# Antibody Fv variants against a bacterial HIT domain-containing protein

Target sequence: MNSDFYCDSILSGRVPFVTIAESSGVLAFEHTQPTWEIHIVVIPKQHVRQLIEVQDAALFGEIFTLMSGIIMDRGFAETNYKIITNGGSYQSTQHLHFHLVSGKPLDPGNPAQSGEMMV

Starting Fv, numbered sequentially along each chain: VH: EVQLVQSGAEVKKPGASVKVSCKASGYTLTTFYLYWVRQAPGQGLEWIGEILLALGQTNFNEKFKSRATLTVDTSTSTAYLELSSLRSEDTAVYYCARGFFSGYWGQGTLVTVSS VL: DIQMTQSPSSLSASVGDRVTITCKASQNIVSWLAWFQQKPGKAPKGLIYSASYLLSGVPSRFSGSGSGTDFTLTISSLQPEDFATYYCQQDRSKPWTFGQGTKVEIK

This is the structural model for those sequences.
Amino acid sequence: MNSDFYCDSILSGRVPFVTIAESSGVLAFEHTQPTWEIHIVVIPKQHVRQLIEVQDAALFGEIFTLMSGIIMDRGFAETNYKIITNGGSYQSTQHLHFHLVSGKPLDPGNPAQSGEMMV
Amino acid sequence: EVQLVQSGAEVKKPGASVKVSCKASGYTLTTFYLYWVRQAPGQGLEWIGEILLALGQTNFNEKFKSRATLTVDTSTSTAYLELSSLRSEDTAVYYCARGFFSGYWGQGTLVTVSS
Amino acid sequence: DIQMTQSPSSLSASVGDRVTITCKASQNIVSWLAWFQQKPGKAPKGLIYSASYLLSGVPSRFSGSGSGTDFTLTISSLQPEDFATYYCQQDRSKPWTFGQGTKVEIK
Repeated sequence: MNSDFYCDSILSGRVPFVTIAESSGVLAFEHTQPTWEIHIVVIPKQHVRQLIEVQDAALFGEIFTLMSGIIMDRGFAETNYKIITNGGSYQSTQHLHFHLVSGKPLDPGNPAQSGEMMV
Repeated sequence: EVQLVQSGAEVKKPGASVKVSCKASGYTLTTFYLYWVRQAPGQGLEWIGEILLALGQTNFNEKFKSRATLTVDTSTSTAYLELSSLRSEDTAVYYCARGFFSGYWGQGTLVTVSS
Repeated sequence: DIQMTQSPSSLSASVGDRVTITCKASQNIVSWLAWFQQKPGKAPKGLIYSASYLLSGVPSRFSGSGSGTDFTLTISSLQPEDFATYYCQQDRSKPWTFGQGTKVEIK
């Protein structure tokens, strides 16, 4: 099982994806297997496994500034959004990532639509 | 209340440069994207670029990248678009905007390029 | 770049009419499609994002549909304040690109 899909496939360019927004240290892209009507993944470009392993607090500022820009830019502030990051046993990919979602779950009774059933 | 107020209309000759200002009030220019778009007479909108100063990020439509400069003067809360090597097809209304759907757009600046 | 083509370029309609405007993308944009209204001398105003989501304050007579490459804006019962030019815009890939516009005029 690939432990870091984001480094091995997304940041490497091996899997096609659509960039939503980008800064020097952060990438936001359209989820490759979305489980919400609008499903964006936001990751640090450097390999950081978990939330609790972040050593430079400026990274959080960069991540949330980028997400706030997307929320404002795409109109989600006018309707709805959630920001989700899964930790511990809920985290399937060992690269810190945030789900920025809006709209409805695509199939709320289907486990593959949970947001963590990607790769 | 957020307000974006742009500089007045300009008439330029081909080959000149123009610098359009966008003064913000009730809004911090450094922490959210500020967009620049233009609209030629009777035409649709064209995205020029964006700036997010807090992250050191500027992005341009490749069409403008060699001729456009985006800056922010935080002491006056004013953003600037500078476009050089003007051509007649650069005649347009230029807008600054905060947030795509936020309703915080400048009033527009008409730039006319004619010989 | 993703090309956005609107149809029709203009139309004439009466108050109360159902108006339909279409927008076609040159490649798949999933649902990353916004609609704007613009009145003369004014900046554009957002109506719909993500193909079908109405922005706050936009009357319910406006609706959007479509995914992939084919999208539709519908005004179910045209009102006097709806005479304007309408633009679609894709926001899947930079550069953001806009349709040429559809002018809705009084018949």

All structures and binding outcomes here come from computation, and none has been measured.

## The heavy chain along the Thr65 to Arg74 helix

The first variant combines heavy Phe32Tyr and Gly99Asp. Heavy Phe32 rests on target Ser68, and heavy Gly99 grazes target Met72 and Asp73. The pair is predicted to be very harmful, and the starting design remains the parent sequence. No reliable binding arrangement emerges. One possible cause is repulsion between the new carboxylate and target Asp73.

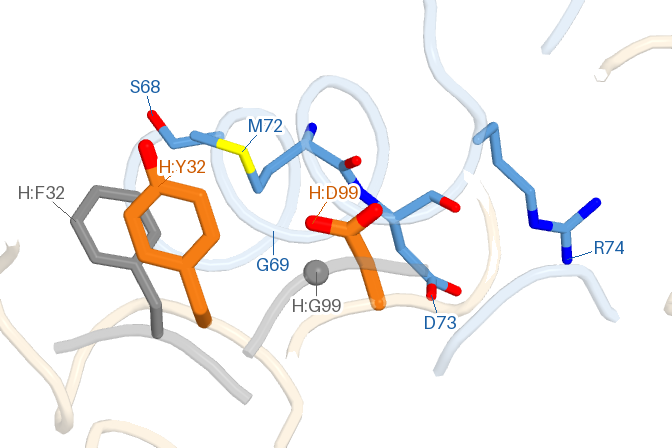
Heavy Phe32Tyr and Gly99Asp laid onto the parent's pose, with old side chains gray, new ones orange, and target residues including Ser68 and Asp73 blue. The close-ups each come from a single predicted structure, whose polar contacts are dashed; only those that persist from model to model count as bonds in the text.

Next come heavy Leu52Phe, Gln57Thr, Gly99Arg and Phe101His. Heavy Leu52 has no stable partner, Gln57 hydrogen bonds to the backbone of target Glu22, Gly99 grazes target Met72 and Asp73, and Phe101 lies against target Arg74. The modelled interaction gets much stronger, and all four mutations enter the parent sequence.

Heavy Phe52 now covers target Thr65, Leu66 and Gly69, where glycine's lack of a side chain leaves room for a flat ring. Heavy Arg99 forms a salt bridge with target Asp73, despite the like charge of target Arg74 nearby. Heavy Thr57 meets target Ser23, His101 brushes target Glu78, and the unchanged Phe100 gains target Gly75 and Glu78. The ring and the salt bridge are plausible sources of the gain, though neither is tested alone.

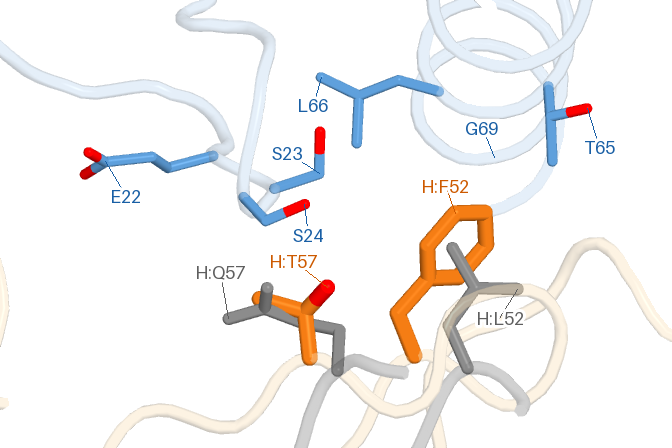
Heavy Gln57Thr and Leu52Phe with target Glu22, Ser23, Thr65, Leu66 and Gly69.

Heavy Tyr33His, Leu55Tyr, Arg98Lys and Phe100Met follow. Heavy Tyr33 lies over target Gly69 and Asp73, Leu55 touches target Thr65, Arg98 skims target Met72, and Phe100 contacts target Arg74, Gly75 and Glu78. The calculation strongly disfavors the set, which is dropped. Heavy His33 hydrogen bonds to target Asp73, Tyr55 adds target Glu62, Lys98 changes little, and Met100 disengages. The new hydrogen bonds may not repay the packing lost at heavy positions 33 and 100.

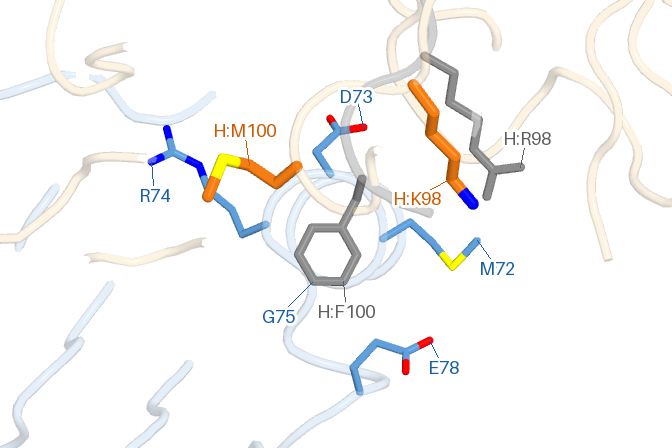
Heavy Phe100Met and Arg98Lys with target Met72, Arg74, Gly75 and Glu78.

## Around target Asp73, Arg74 and Thr65

This variant carries heavy Tyr35Leu and Ala54Asn with light Trp32Arg and Asp91Tyr. Heavy Tyr35 hydrogen bonds to target Asp73, and heavy Ala54 just reaches target Thr65. Light Trp32 hydrogen bonds to target Glu30 and sits against target Ile38, Arg74 and Phe76, while light Asp91 holds that arginine through a salt bridge and a backbone hydrogen bond. The combination is expected to hurt badly and is discarded. The complex cannot be placed with confidence, plausibly because several polar anchors disappear at once.

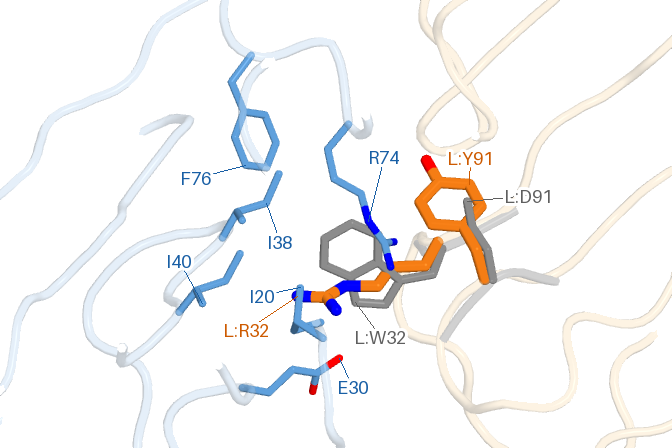
Light Trp32Arg and Asp91Tyr laid onto the parent's pose, with target Glu30, Ile38, Arg74 and Phe76.

Heavy Tyr35Lys and Phe100Glu replace the hydrogen bond partner of target Asp73 and the ring against target Arg74, Gly75 and Glu78. The modelled interaction gets weaker, so the parent sequence stands. Heavy Lys35 finds no lasting contact despite its complementary charge, and heavy Glu100 shifts to target Met72 and Asp73. Losing the tyrosine's bond and bringing two acids together could both contribute.

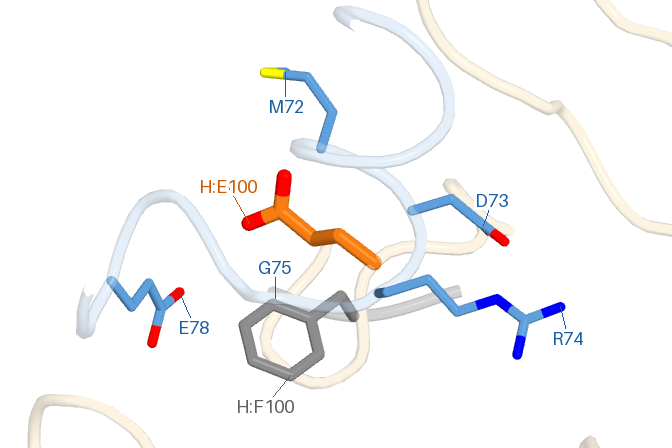
Heavy Phe100Glu with target Met72, Asp73, Arg74, Gly75 and Glu78.

Heavy Leu55Arg and His101Asn alter a leucine resting on target Thr65 and a histidine at the fringe of target Glu78. They are predicted to be very harmful and are not kept. With no dependable structure, contacts cannot explain the result, although arginine may suit the helix surface less well than a compact nonpolar side chain.

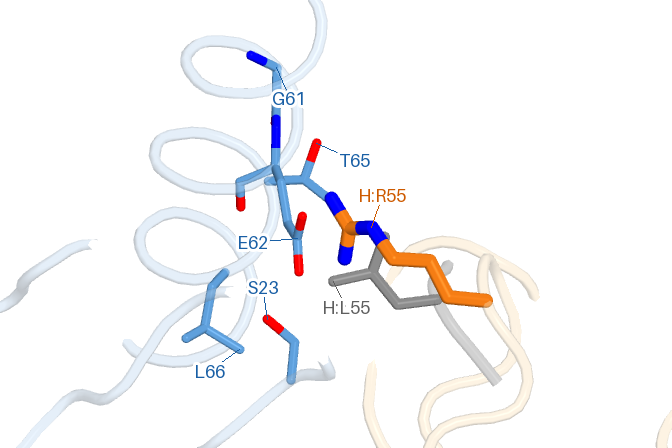
Heavy Leu55Arg laid onto the parent's pose, with target Glu62, Thr65 and Leu66.

## The light chain near target Glu30

Heavy Leu53Phe and light Val30Arg change two residues that have no consistent contact with the target. The calculation favors this variant, and it becomes the parent sequence. Heavy Phe53 still makes no steady contact, whereas light Arg30 reaches target Glu30 and forms a salt bridge. That charge pair is the likelier contributor, though an indirect effect of the phenylalanine remains possible.

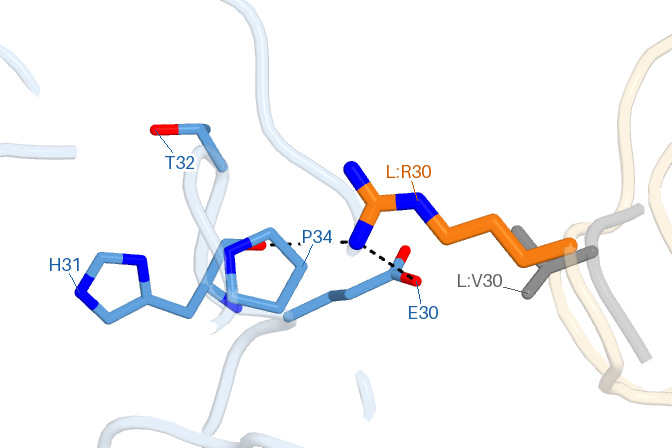
Light Val30Arg with target Glu30, His31, Thr32 and Pro34.

Light Arg30Val, which removes that partner of target Glu30, is paired with light Trp96Tyr, at a position only skimming target Arg74. Together they are predicted to be harmless but bring no gain, so the parent sequence keeps its arginine and tryptophan. Light Val30 loses touch with the target, while light Tyr96 hydrogen bonds to target Arg74. The new bond may offset the lost salt bridge, or the bridge may be worth little.

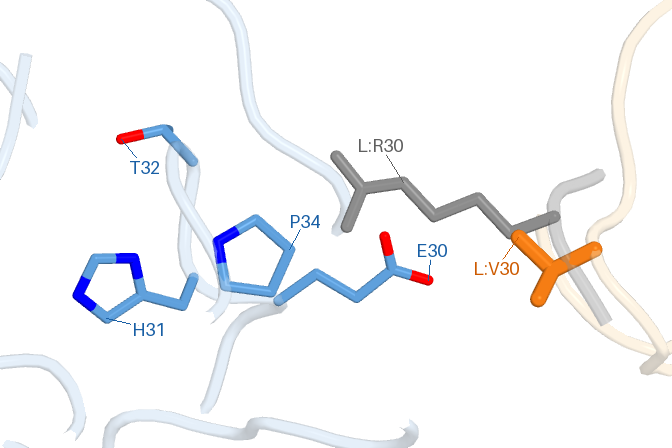
Light Arg30Val with target Glu30, His31, Thr32 and Pro34.

## The helix face at target Ser68 and Gly69

Heavy Tyr33Trp, Phe52Tyr and Ser102Asp arrive with light Arg30Asn. Heavy Tyr33 and Phe52 share target Gly69, heavy Ser102 has no regular partner, and light Arg30 pairs with target Glu30. The modelled interaction gets much weaker, and the variant is set aside.

Heavy Trp33 spreads onto target Ala21, Leu66 and Ile70, and heavy Tyr52 hydrogen bonds to the backbone of target Thr65 and Gly69. Heavy Asp102 stays unengaged, and light Asn30 holds target Glu30 by a hydrogen bond alone. These contacts do not explain so large a loss, though removing a positive charge and adding a negative one may be costly against this acidic surface.

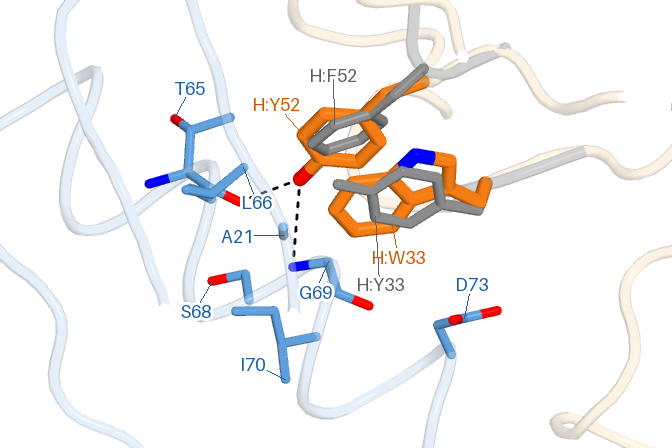
Heavy Tyr33Trp and Phe52Tyr with target Ala21, Thr65, Leu66, Gly69, Ile70 and Asp73.

The next mutations are heavy Thr31Ile and light Ser93Tyr. The threonine lightly touches target Gly69 and Met72, and the serine has no settled contact. The calculation is indifferent, and neither is retained. Heavy Ile31 leans on target Ser68 and light Tyr93 on target Val18, peripheral contacts that together seem to add little.

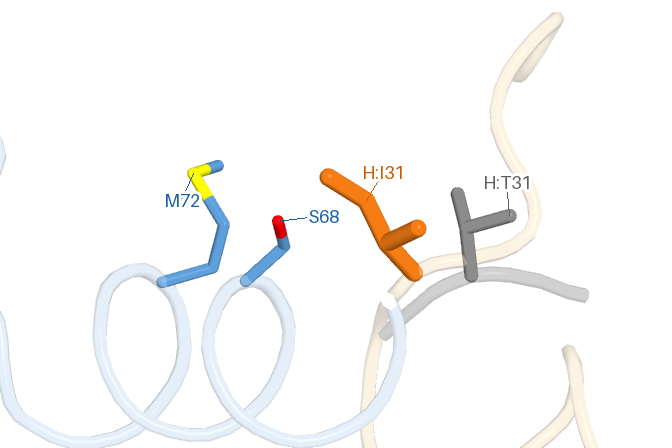
Heavy Thr31Ile with target Ser68 and Met72.

Heavy Tyr33Phe removes the hydroxyl from the ring over target Gly69 and Asp73. With it, heavy Phe100Pro replaces a ring that in this parent only grazes target Met72 and Glu78. The pair is predicted to be harmless, without displacing the parent sequence. Heavy Phe33 keeps both contacts and adds target Ala21, while heavy Pro100 settles against target Asp73 and Gly75. This suggests that the hydroxyl is dispensable and that heavy position 100 need not be aromatic.

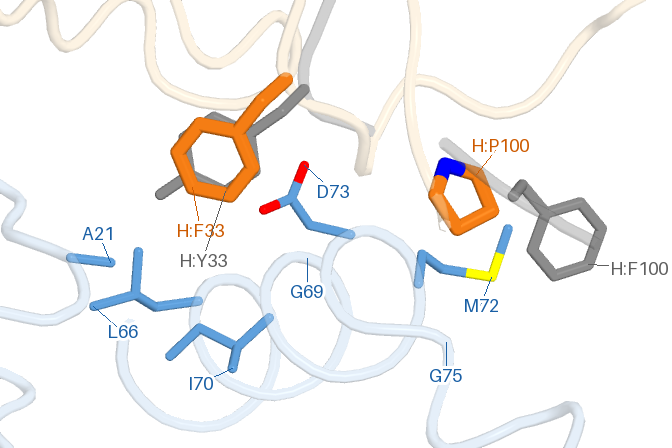
Heavy Tyr33Phe and Phe100Pro with target Ala21, Gly69, Asp73 and Gly75.

## Target Arg74 to Thr79 and the interface edges

Heavy His101Tyr is combined with light Tyr49His. Heavy His101 brushes target Glu78. Light Tyr49, a framework residue, lies on target Arg74 and Gly75 and hydrogen bonds to target Thr79 and the Gly75 backbone. The modelled interaction stays about as strong, and the parent sequence is unchanged. Light His49 preserves those bonds and adds one to the backbone of target Arg74, while heavy Tyr101 meets target Met72 and Ala77. Either polar ring appears to serve at light position 49.

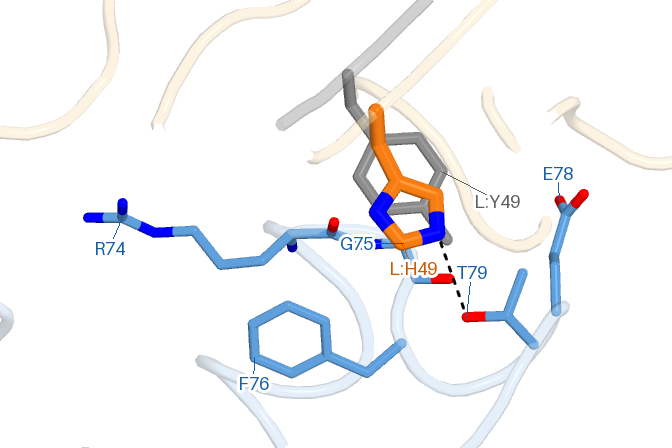
Light Tyr49His with target Arg74, Gly75, Phe76 and Thr79.

Heavy Tyr33Leu and light Ser50Asn replace the ring on target Gly69 and Asp73 and a serine in faint contact with target Ile38 and Arg74. This variant is expected to hurt and is left behind. Light Asn50 gains a hydrogen bond to the backbone of target Arg74, but heavy Leu33 retains only target Asp73. A branched side chain probably covers the flat patch at the glycine less well than a ring.

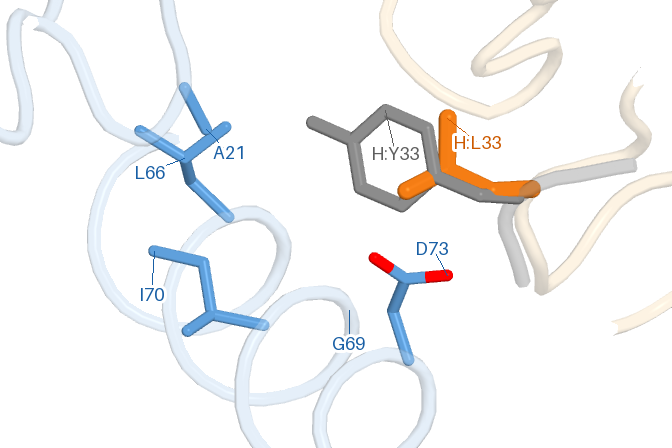
Heavy Tyr33Leu with target Ala21, Gly69 and Asp73.

Heavy Thr57Ser comes with light Arg30Gly, Ser31Asp and Leu54Arg. Heavy Thr57 touches target Ser23 and light Arg30 pairs with target Glu30, while the other two lack steady contacts. The set is strongly disfavored by the calculation and is dropped. No trustworthy pose results, so the cause is uncertain. Removing the arginine and placing an acid next door could turn attraction to target Glu30 into repulsion.

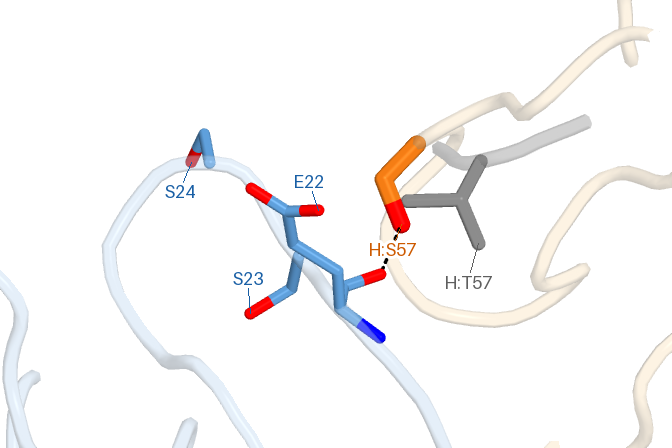
Heavy Thr57Ser with target Glu22, Ser23 and Ser24.

Light Tyr53Lys is tried with light Ser93Tyr. Light Tyr53 hydrogen bonds to target Glu37 and rests on target Thr79, and the serine is unengaged. The pair is predicted to be helpful, and both join the parent sequence. Light Lys53 keeps target Thr79 but loses the hydrogen bond, and light Tyr93 again meets target Val18. Since that tyrosine brings no gain alongside heavy Thr31Ile, the lysine may matter, perhaps through general attraction to target Glu37 and Glu78. No salt bridge appears, however, and neither mutation is isolated.

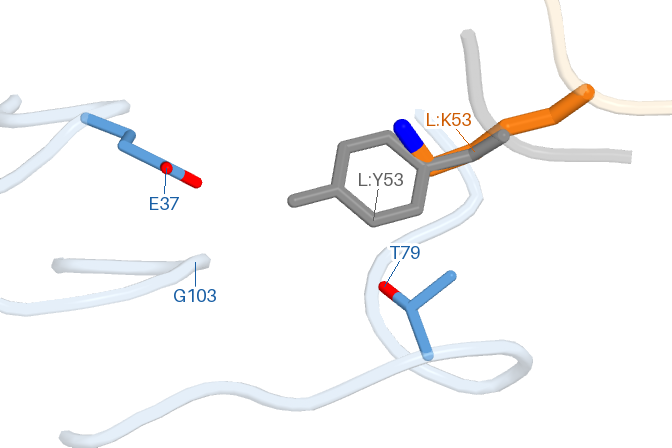
Light Tyr53Lys with target Glu37, Thr79 and Gly103.

## The partners of target Gly69, Asp73 and Arg74

Heavy Tyr27Leu and Phe52Arg change a residue with no stable target contact and the ring covering target Thr65, Leu66 and Gly69. The modelled interaction gets far weaker, and the parent sequence stays. Heavy Arg52 keeps target Leu66 and forms a salt bridge with target Asp73, but heavy Tyr35 loses that aspartate and heavy Tyr33 leaves target Gly69. The new charge pair seems to come at the expense of a better existing arrangement.

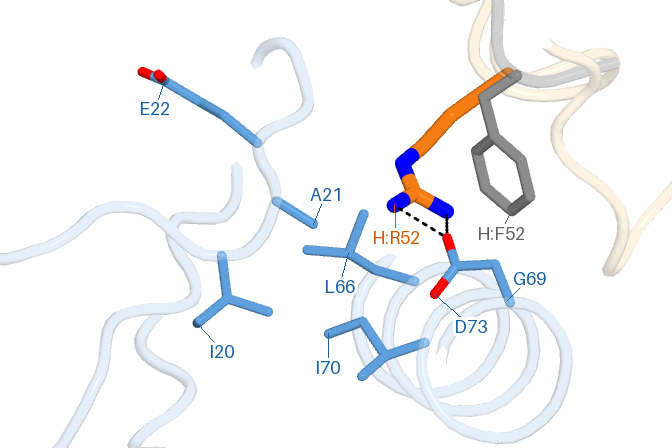
Heavy Phe52Arg with target Leu66, Gly69, Ile70 and Asp73.

Heavy Tyr33Ser shrinks the residue over target Gly69 and Asp73, while light Asp91Glu lengthens the salt bridge partner of target Arg74. The calculation disfavors the variant, and it is not adopted. Heavy Ser33 hydrogen bonds to target Asp73, which heavy Tyr35 releases. Light Glu91 keeps its backbone hydrogen bond to target Arg74 but loses the salt bridge, suggesting that reach matters here as well as charge.

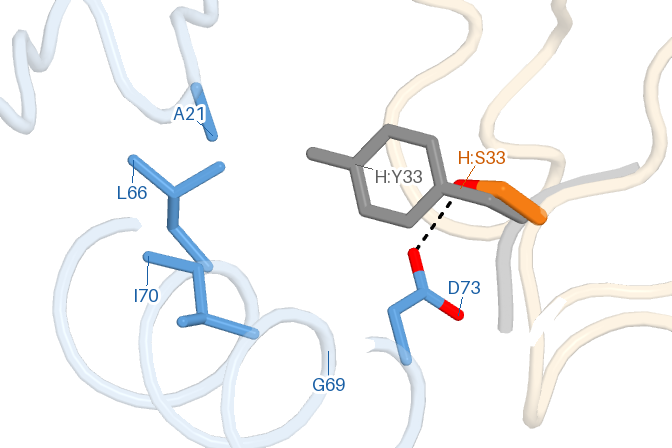
Heavy Tyr33Ser with target Ala21, Gly69 and Asp73.

## The whole interface

The best design carries heavy Leu52Phe, Leu53Phe, Gln57Thr, Gly99Arg and Phe101His with light Val30Arg, Tyr53Lys and Ser93Tyr. Its modelled interaction is much stronger than that of the starting design, and its interface is predicted with confidence.

Final sequence: VH: EVQLVQSGAEVKKPGASVKVSCKASGYTLTTFYLYWVRQAPGQGLEWIGEIFFALGTTNFNEKFKSRATLTVDTSTSTAYLELSSLRSEDTAVYYCARRFHSGYWGQGTLVTVSS VL: DIQMTQSPSSLSASVGDRVTITCKASQNIRSWLAWFQQKPGKAPKGLIYSASKLLSGVPSRFSGSGSGTDFTLTISSLQPEDFATYYCQQDRYKPWTFGQGTKVEIK

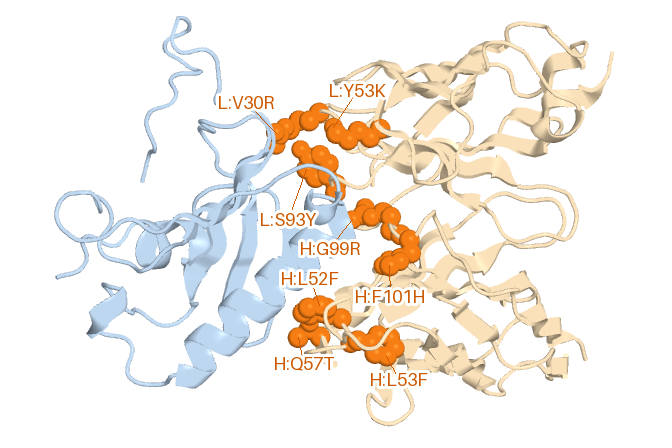
The final complex, with the target pale blue, the binder pale orange, and side chains that differ from the start as orange spheres.

The predictions favor a binder centered on target Asp73 and Arg74. Heavy Tyr35 and Arg99 give the aspartate a hydrogen bond and a countercharge, while light Asp91 and Trp32 give the arginine a short acid and an aromatic surface. Beside this core, six-membered rings are favored over target Gly69: tyrosine or phenylalanine at heavy 33, and phenylalanine at heavy 52.

At the edges, the favored designs place light Arg30 and Arg92 at target Glu30, light Lys53 at target Thr79, light Tyr93 at target Val18 and heavy Leu55 at target Thr65. Heavy 31 and light 49 and 96 appear to tolerate some change.

The predictions disfavor variants that add acids near target Asp73 or Glu30, replace those six-membered rings with small, aliphatic, charged or bulkier residues, or separate heavy Tyr35 from target Asp73. Because the mutations come in groups, these preferences are inferences. Extra contacts alone often bring no predicted gain, so additions are most promising when they leave the core intact.